Interviewer: The target is FAD assembly factor SdhE from Rhodobacterales: MHDEMRLRRLHMRAIRRGIKEMDLLLGHFAAARLSSLSPAELDGFETLLAENDHDIHAWATGAQAVPDAYAELMAQLLAHADGVKGSWV

The starting nanobody, numbered sequentially, is: QVQLVESGGGLVQAGDSLRLSCAASGRLDSIILLGWFRQAPGKERERVASIWTLTGYTDYADSVKGRFTISRDNAKRTLYLQMNTLKPEDTAVYYCAALDKNLRDYWGQGTQVTVSS

Modelled complex:
Amino acid sequence: MHDEMRLRRLHMRAIRRGIKEMDLLLGHFAAARLSSLSPAELDGFETLLAENDHDIHAWATGAQAVPDAYAELMAQLLAHADGVKGSWV
Amino acid sequence: QVQLVESGGGLVQAGDSLRLSCAASGRLDSIILLGWFRQAPGKERERVASIWTLTGYTDYADSVKGRFTISRDNAKRTLYLQMNTLKPEDTAVYYCAALDKNLRDYWGQGTQVTVSS
Repeated sequence: MHDEMRLRRLHMRAIRRGIKEMDLLLGHFAAARLSSLSPAELDGFETLLAENDHDIHAWATGAQAVPDAYAELMAQLLAHADGVKGSWV
Repeated sequence: QVQLVESGGGLVQAGDSLRLSCAASGRLDSIILLGWFRQAPGKERERVASIWTLTGYTDYADSVKGRFTISRDNAKRTLYLQMNTLKPEDTAVYYCAALDKNLRDYWGQGTQVTVSS
């Protein structure tokens, strides 16, 4: 069982970004998936949230190659993002 | 499955306040985001306000910031929209909506709000 306070903090960091589309993308993923991530995956998500917003956006859109350290996590995030609805912006 | 039923709409004068309610039922444990949307005749439906179920964090359309407040009562399974300082441009059908963790959305039938000048 994950620490609920940690999950809330990570979700908050995910939805307080500098790019609105990333706020929603990371926020939907966090709200839906964080509780099911392994401890190692959760640590990786926390590390990803510390990255520069423009870098995360470039990785998510394909403008830059995803670093190997984030390859599996970004794949999960992008698969989840396929269903993101713009009306919730 | 999730069912949403709005109430509280009506005819009011500019400057009045109104509170909308949305009764939610069904399997609510997978819902990650709740919101109010509105659609005026001839316009696209737009998000008015949203609230994340995990954190309680809220977001608002620029046109309603400072005038409208979204809130929820988990015990009553009810979502609210307090609308203050209403303007004629707020006239629309207001919809309660929910988004689950698989990004499937659910919508209420809508409630009409009409603000006369």

All structures and binding effects here are computed predictions, not experimental measurements.

What does L33R/Y57F do?

Designer: Predicted affinity is higher, making this the best design so far. In CDR1, Arg33 keeps leucine's contact with target Trp88 and adds hydrogen bonds to that residue's backbone and to target His28. In CDR2, Phe57 touches the same residues as tyrosine. The new bonds plausibly help, though neither replacement is isolated.

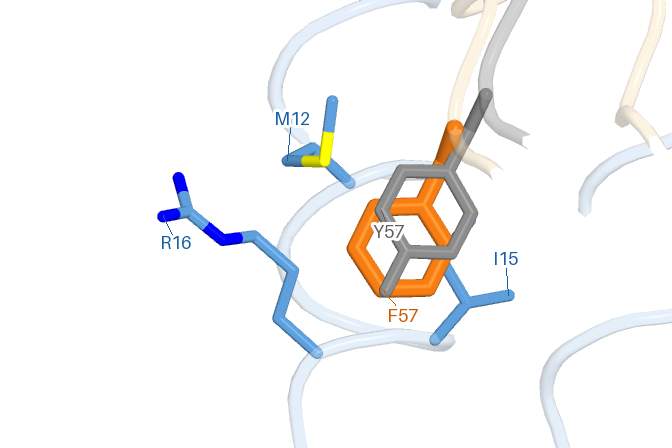
Y57F beside target Met12, Ile15 and Arg16, with the old side chain gray, the new orange and the target blue. The close-ups each come from a single predicted structure, whose polar contacts are dashed; the discussion ignores those that don't recur across predictions.

Interviewer: From there, what about R33L/K101N?

Designer: It lowers predicted affinity. Leu33 cannot make arginine's two hydrogen bonds, and binder Asp105 loses touch with target Trp88. In CDR3, Asn101 still meets target Ala32 and adds a backbone hydrogen bond with the target's own Arg33, apparently too little to compensate.

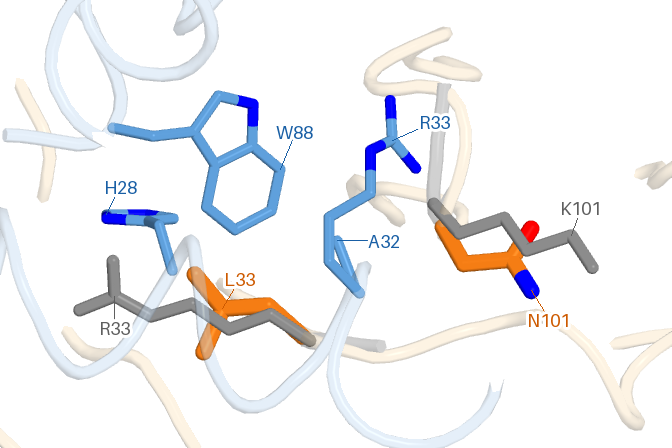
R33L/K101N with target His28, Ala32, Arg33 and Trp88.

Interviewer: And L54W/A98W?

Designer: Predicted affinity is lower. Trp54 in CDR2 keeps leucine's contacts with target Arg8 and His11 and reaches Leu7, but binder Trp52 loses target His11. Position 98 in CDR3 only grazes target Trp88 either way, so its extra bulk may be a burden.

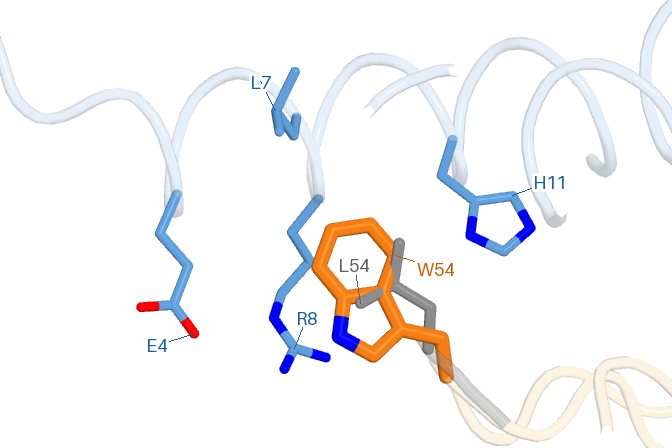
L54W with target Glu4, Leu7, Arg8 and His11.

Interviewer: How does L34T/D105Q fare?

Designer: Much lower in predicted affinity. Asp105 in CDR3 forms a salt bridge with target Lys85, whereas neutral glutamine bonds to that lysine's backbone. Binder position 34 hardly meets the target, so any cost of threonine may arise within the nanobody.

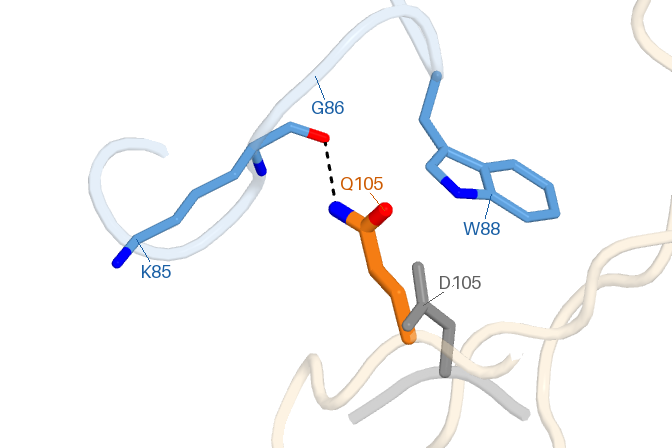
D105Q with target Lys85, Gly86 and Trp88.

Interviewer: What about L34I/K101Y?

Designer: This design has lower predicted affinity. Ile34 remains peripheral, while Tyr101 keeps lysine's contact with target Ala32 and adds a backbone hydrogen bond with target Arg33. The cost may be indirect, since binder Asp105 loses its hold on target Trp88.

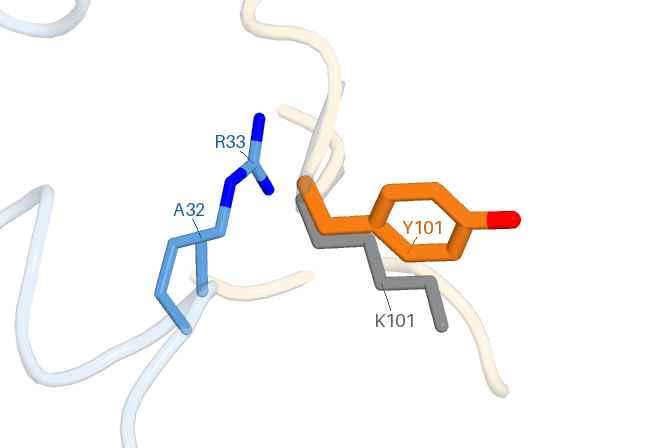
K101Y with target Ala32 and Arg33.

Interviewer: And F57N/L103Q?

Designer: Predicted affinity is far lower, with no reliable binding pose. Phe57 lies against target Met12, Ile15 and Arg16, and Leu103 in CDR3 against target His80, Gly83 and Val84. Polar amides probably cover these largely nonpolar surfaces poorly.

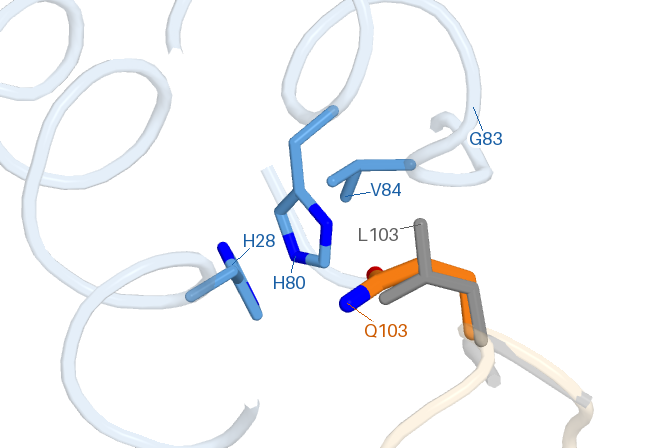
L103Q laid onto the earlier pose, near target His28, His80, Gly83 and Val84.

Interviewer: What happens with L103H/D105Q?

Designer: Predicted affinity comes out lower. His103 keeps leucine's contacts and adds a hydrogen bond to the backbone of target His80. Gln105 still bonds to target Trp88, but the salt bridge to Lys85 disappears again, suggesting that the charge matters.

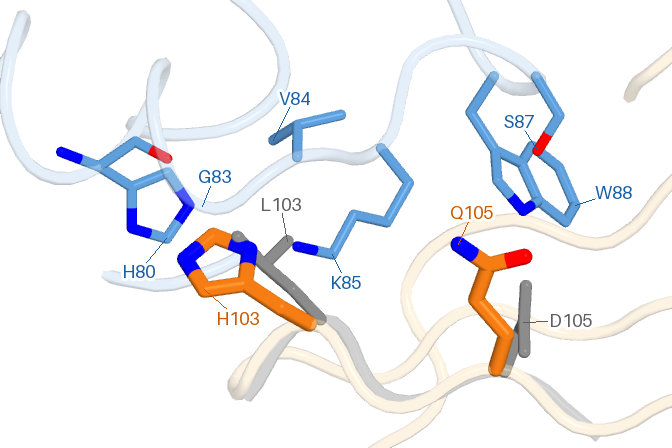
L103H/D105Q with target His80, Gly83, Val84, Lys85 and Trp88.

Interviewer: And R33I/L99R?

Designer: Predicted affinity is much lower, and the pose is uncertain. Binder Arg33 and CDR3's Leu99 both rest against target Trp88. Isoleucine cannot supply arginine's hydrogen bonds, and Arg99 puts a charge at a hydrophobic contact; either could hurt.

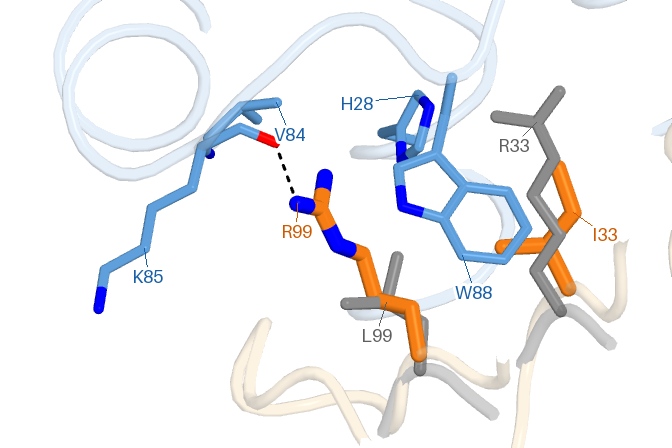
R33I/L99R with target His28, Val84, Lys85 and Trp88.

Interviewer: How about A97F/D105S?

Designer: It gives far lower predicted affinity and no dependable pose. Small Ala97 in CDR3 sits against target Trp88, which phenylalanine may crowd. Ser105 also lacks the charge to pair with target Lys85.

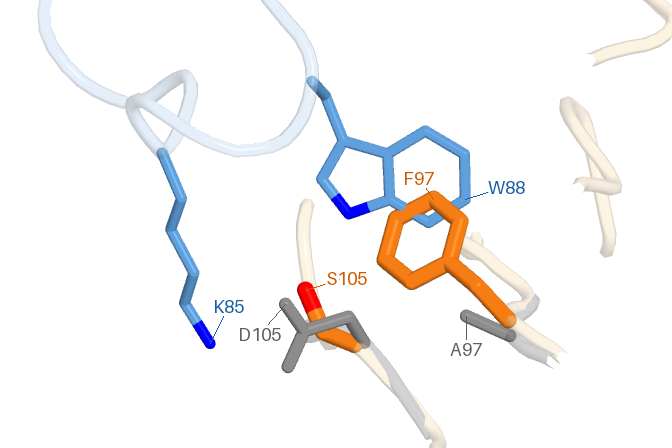
A97F/D105S laid onto the earlier pose, near target Lys85 and Trp88.

Interviewer: What does R33W/L99Y do?

Designer: Predicted affinity is much lower, and the binder cannot be placed with confidence. Two large rings may not fit where arginine and leucine meet target Trp88, and tryptophan is unlikely to reproduce both of arginine's bonds.

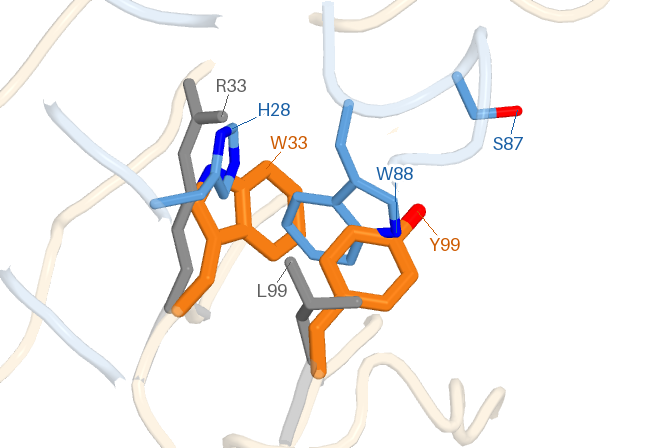
R33W/L99Y laid onto the earlier pose, near target His28, Ser87 and Trp88.

Interviewer: And W52F/T55A, both in CDR2?

Designer: Together they lower predicted affinity. Phe52 retains target His11, Ile15 and Ala31 but loses Gly27 and His28. Ala55 retains target His11 but loses Met12. Shrinking both side chains seems to leave too little packing.

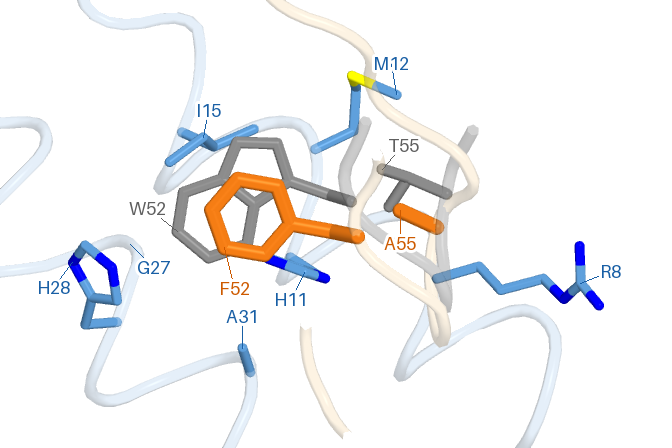
W52F/T55A with target His11, Met12, Ile15, Gly27, His28 and Ala31.

Interviewer: What about R33L/L99R?

Designer: Far lower predicted affinity, without a trustworthy pose. Like isoleucine, leucine at binder position 33 offers no side-chain hydrogen bonds, and Arg99 again replaces a nonpolar partner of target Trp88.

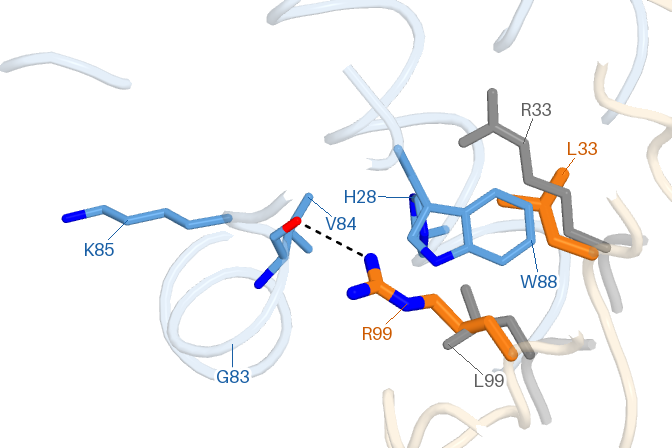
R33L/L99R with target His28, Gly83, Val84, Lys85 and Trp88.

Interviewer: And T55S/F57Y?

Designer: Predicted affinity is much higher, and this becomes the best design so far, carrying Arg33 and Ser55 with Tyr57 restored. Serine trades threonine's contact with target Met12 for a hydrogen bond to His11, and binder Leu54 now reaches target Leu7. Tyr57 touches the same residues as phenylalanine. The new bond is a plausible cause, but the replacements come together.

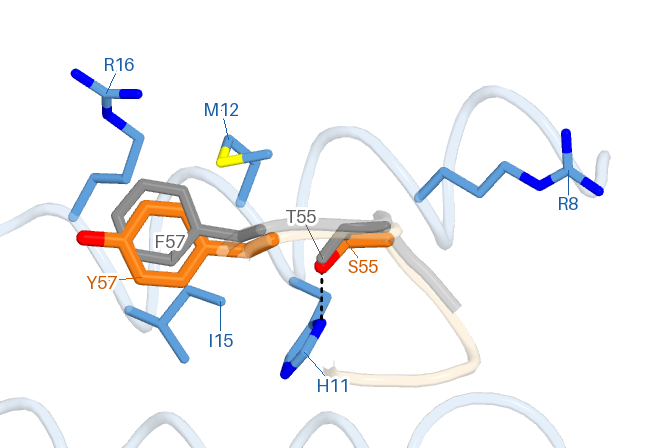
T55S/F57Y with target Arg8, His11, Met12, Ile15 and Arg16.

Interviewer: What does R33L/L99R do in this background?

Designer: Predicted affinity is much lower. Arg99 hydrogen-bonds to target His28 and the backbone of Lys85, while Leu33 loses the bonds to target His28 and the backbone of Trp88. Moving the arginine apparently does not replace its role at 33.

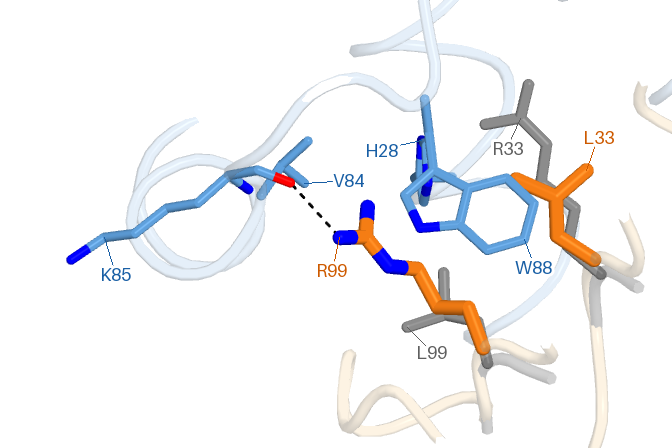
R33L/L99R with target His28, Val84, Lys85 and Trp88.

Interviewer: How does W52S/L103Q fare?

Designer: Its predicted affinity is far lower, with the pose unresolved. Serine is too small to match Trp52's reach from target His11 to Ala31, and Gln103 puts a polar group where leucine meets target Val84. Both patches may suffer.

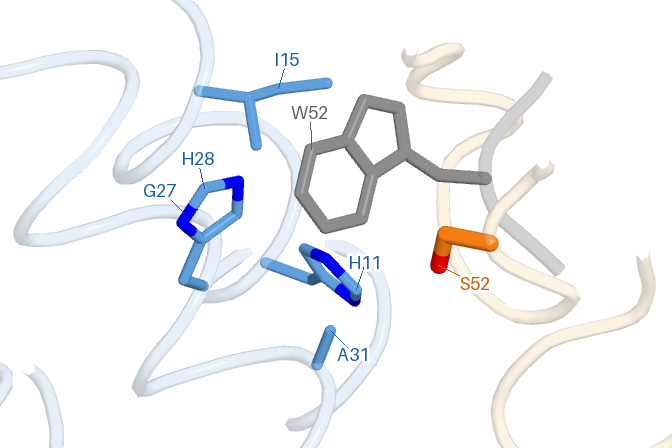
W52S with target His11, Ile15, Gly27, His28 and Ala31.

Interviewer: And W52I/Y57F?

Designer: Predicted affinity is much lower, and no convincing pose emerges. Phe57 keeps tyrosine's contacts in an earlier design, so suspicion falls on Ile52, which is hydrophobic but lacks a flat ring to lay against the target's helices.

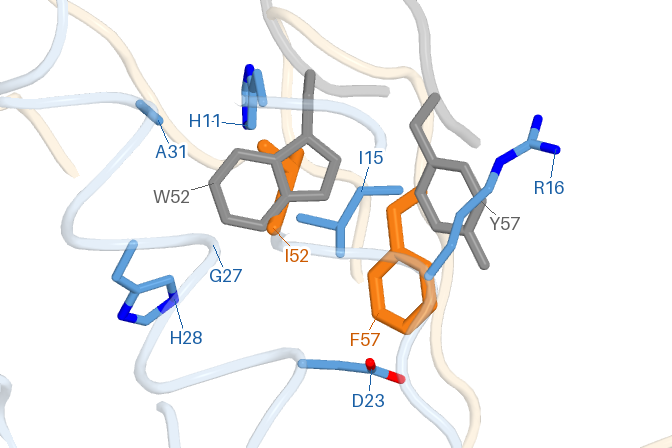
W52I/Y57F with target His11, Ile15, Arg16, His28 and Ala31.

Interviewer: What about I32F/W52F?

Designer: Higher predicted affinity makes this the best design so far. Phe32 in CDR1 keeps isoleucine's contacts with target Ala31 and Ala32 and adds His28. Phe52 loses target Gly27 but this time retains His28, and binder Lys101 gains a hydrogen bond to target Ser35. The larger residue at 32 may complement the smaller ring at 52.

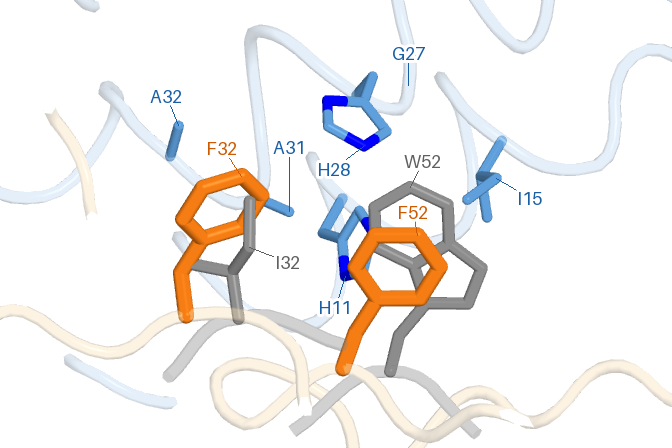
I32F/W52F with target His11, Ile15, Gly27, His28, Ala31 and Ala32.

Interviewer: And F32G/L34P?

Designer: Predicted affinity is far lower, with no reliable pose. Glycine removes the ring lying against target His28, Ala31 and Ala32, and proline may distort the backbone beside binder Arg33.

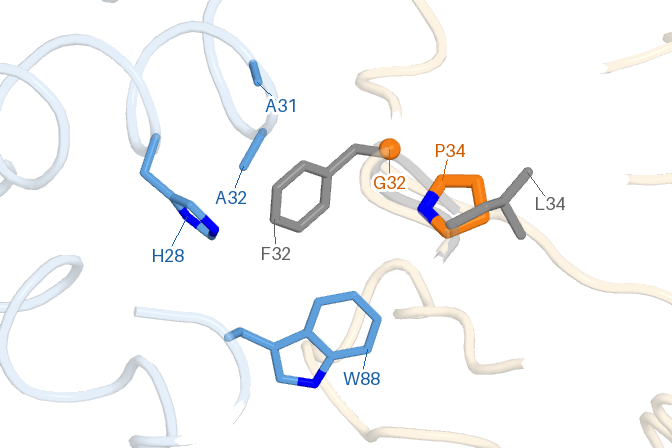
F32G/L34P laid onto the earlier pose, near target His28, Ala31, Ala32 and Trp88.

Interviewer: Which design is best overall?

Designer: The one carrying I32F/L33R/W52F/T55S, with a confidently modelled interface and much higher predicted affinity than the start: QVQLVESGGGLVQAGDSLRLSCAASGRLDSIFRLGWFRQAPGKERERVASIFTLSGYTDYADSVKGRFTISRDNAKRTLYLQMNTLKPEDTAVYYCAALDKNLRDYWGQGTQVTVSS

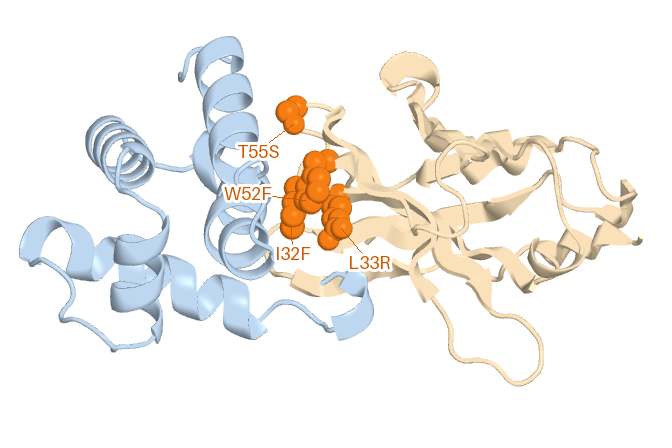
The final complex, target pale blue and binder pale orange, with side chains that differ from the start as orange spheres.

Interviewer: What does this target want from a binder?

Designer: Around target Trp88, the predictions favor a binder with hydrogen-bonding Arg33, small Ala97, nonpolar Leu99 and acidic Asp105, which also pairs with target Lys85. Framework Phe37 packs there too, and Leu103 covers target His80, Gly83 and Val84.

Across the target surface from His11 to Ala32, they favor aromatic binder residues at 32, 52 and 57, leucine at 54, and a small hydroxyl side chain at 55 to bond with target His11.

They disfavor losing the binder's arginine at 33, ring at 52 or charge at 105, adding bulk at 97 to 99, and making 103 polar. Because the replacements come in pairs, each single-position preference remains an inference.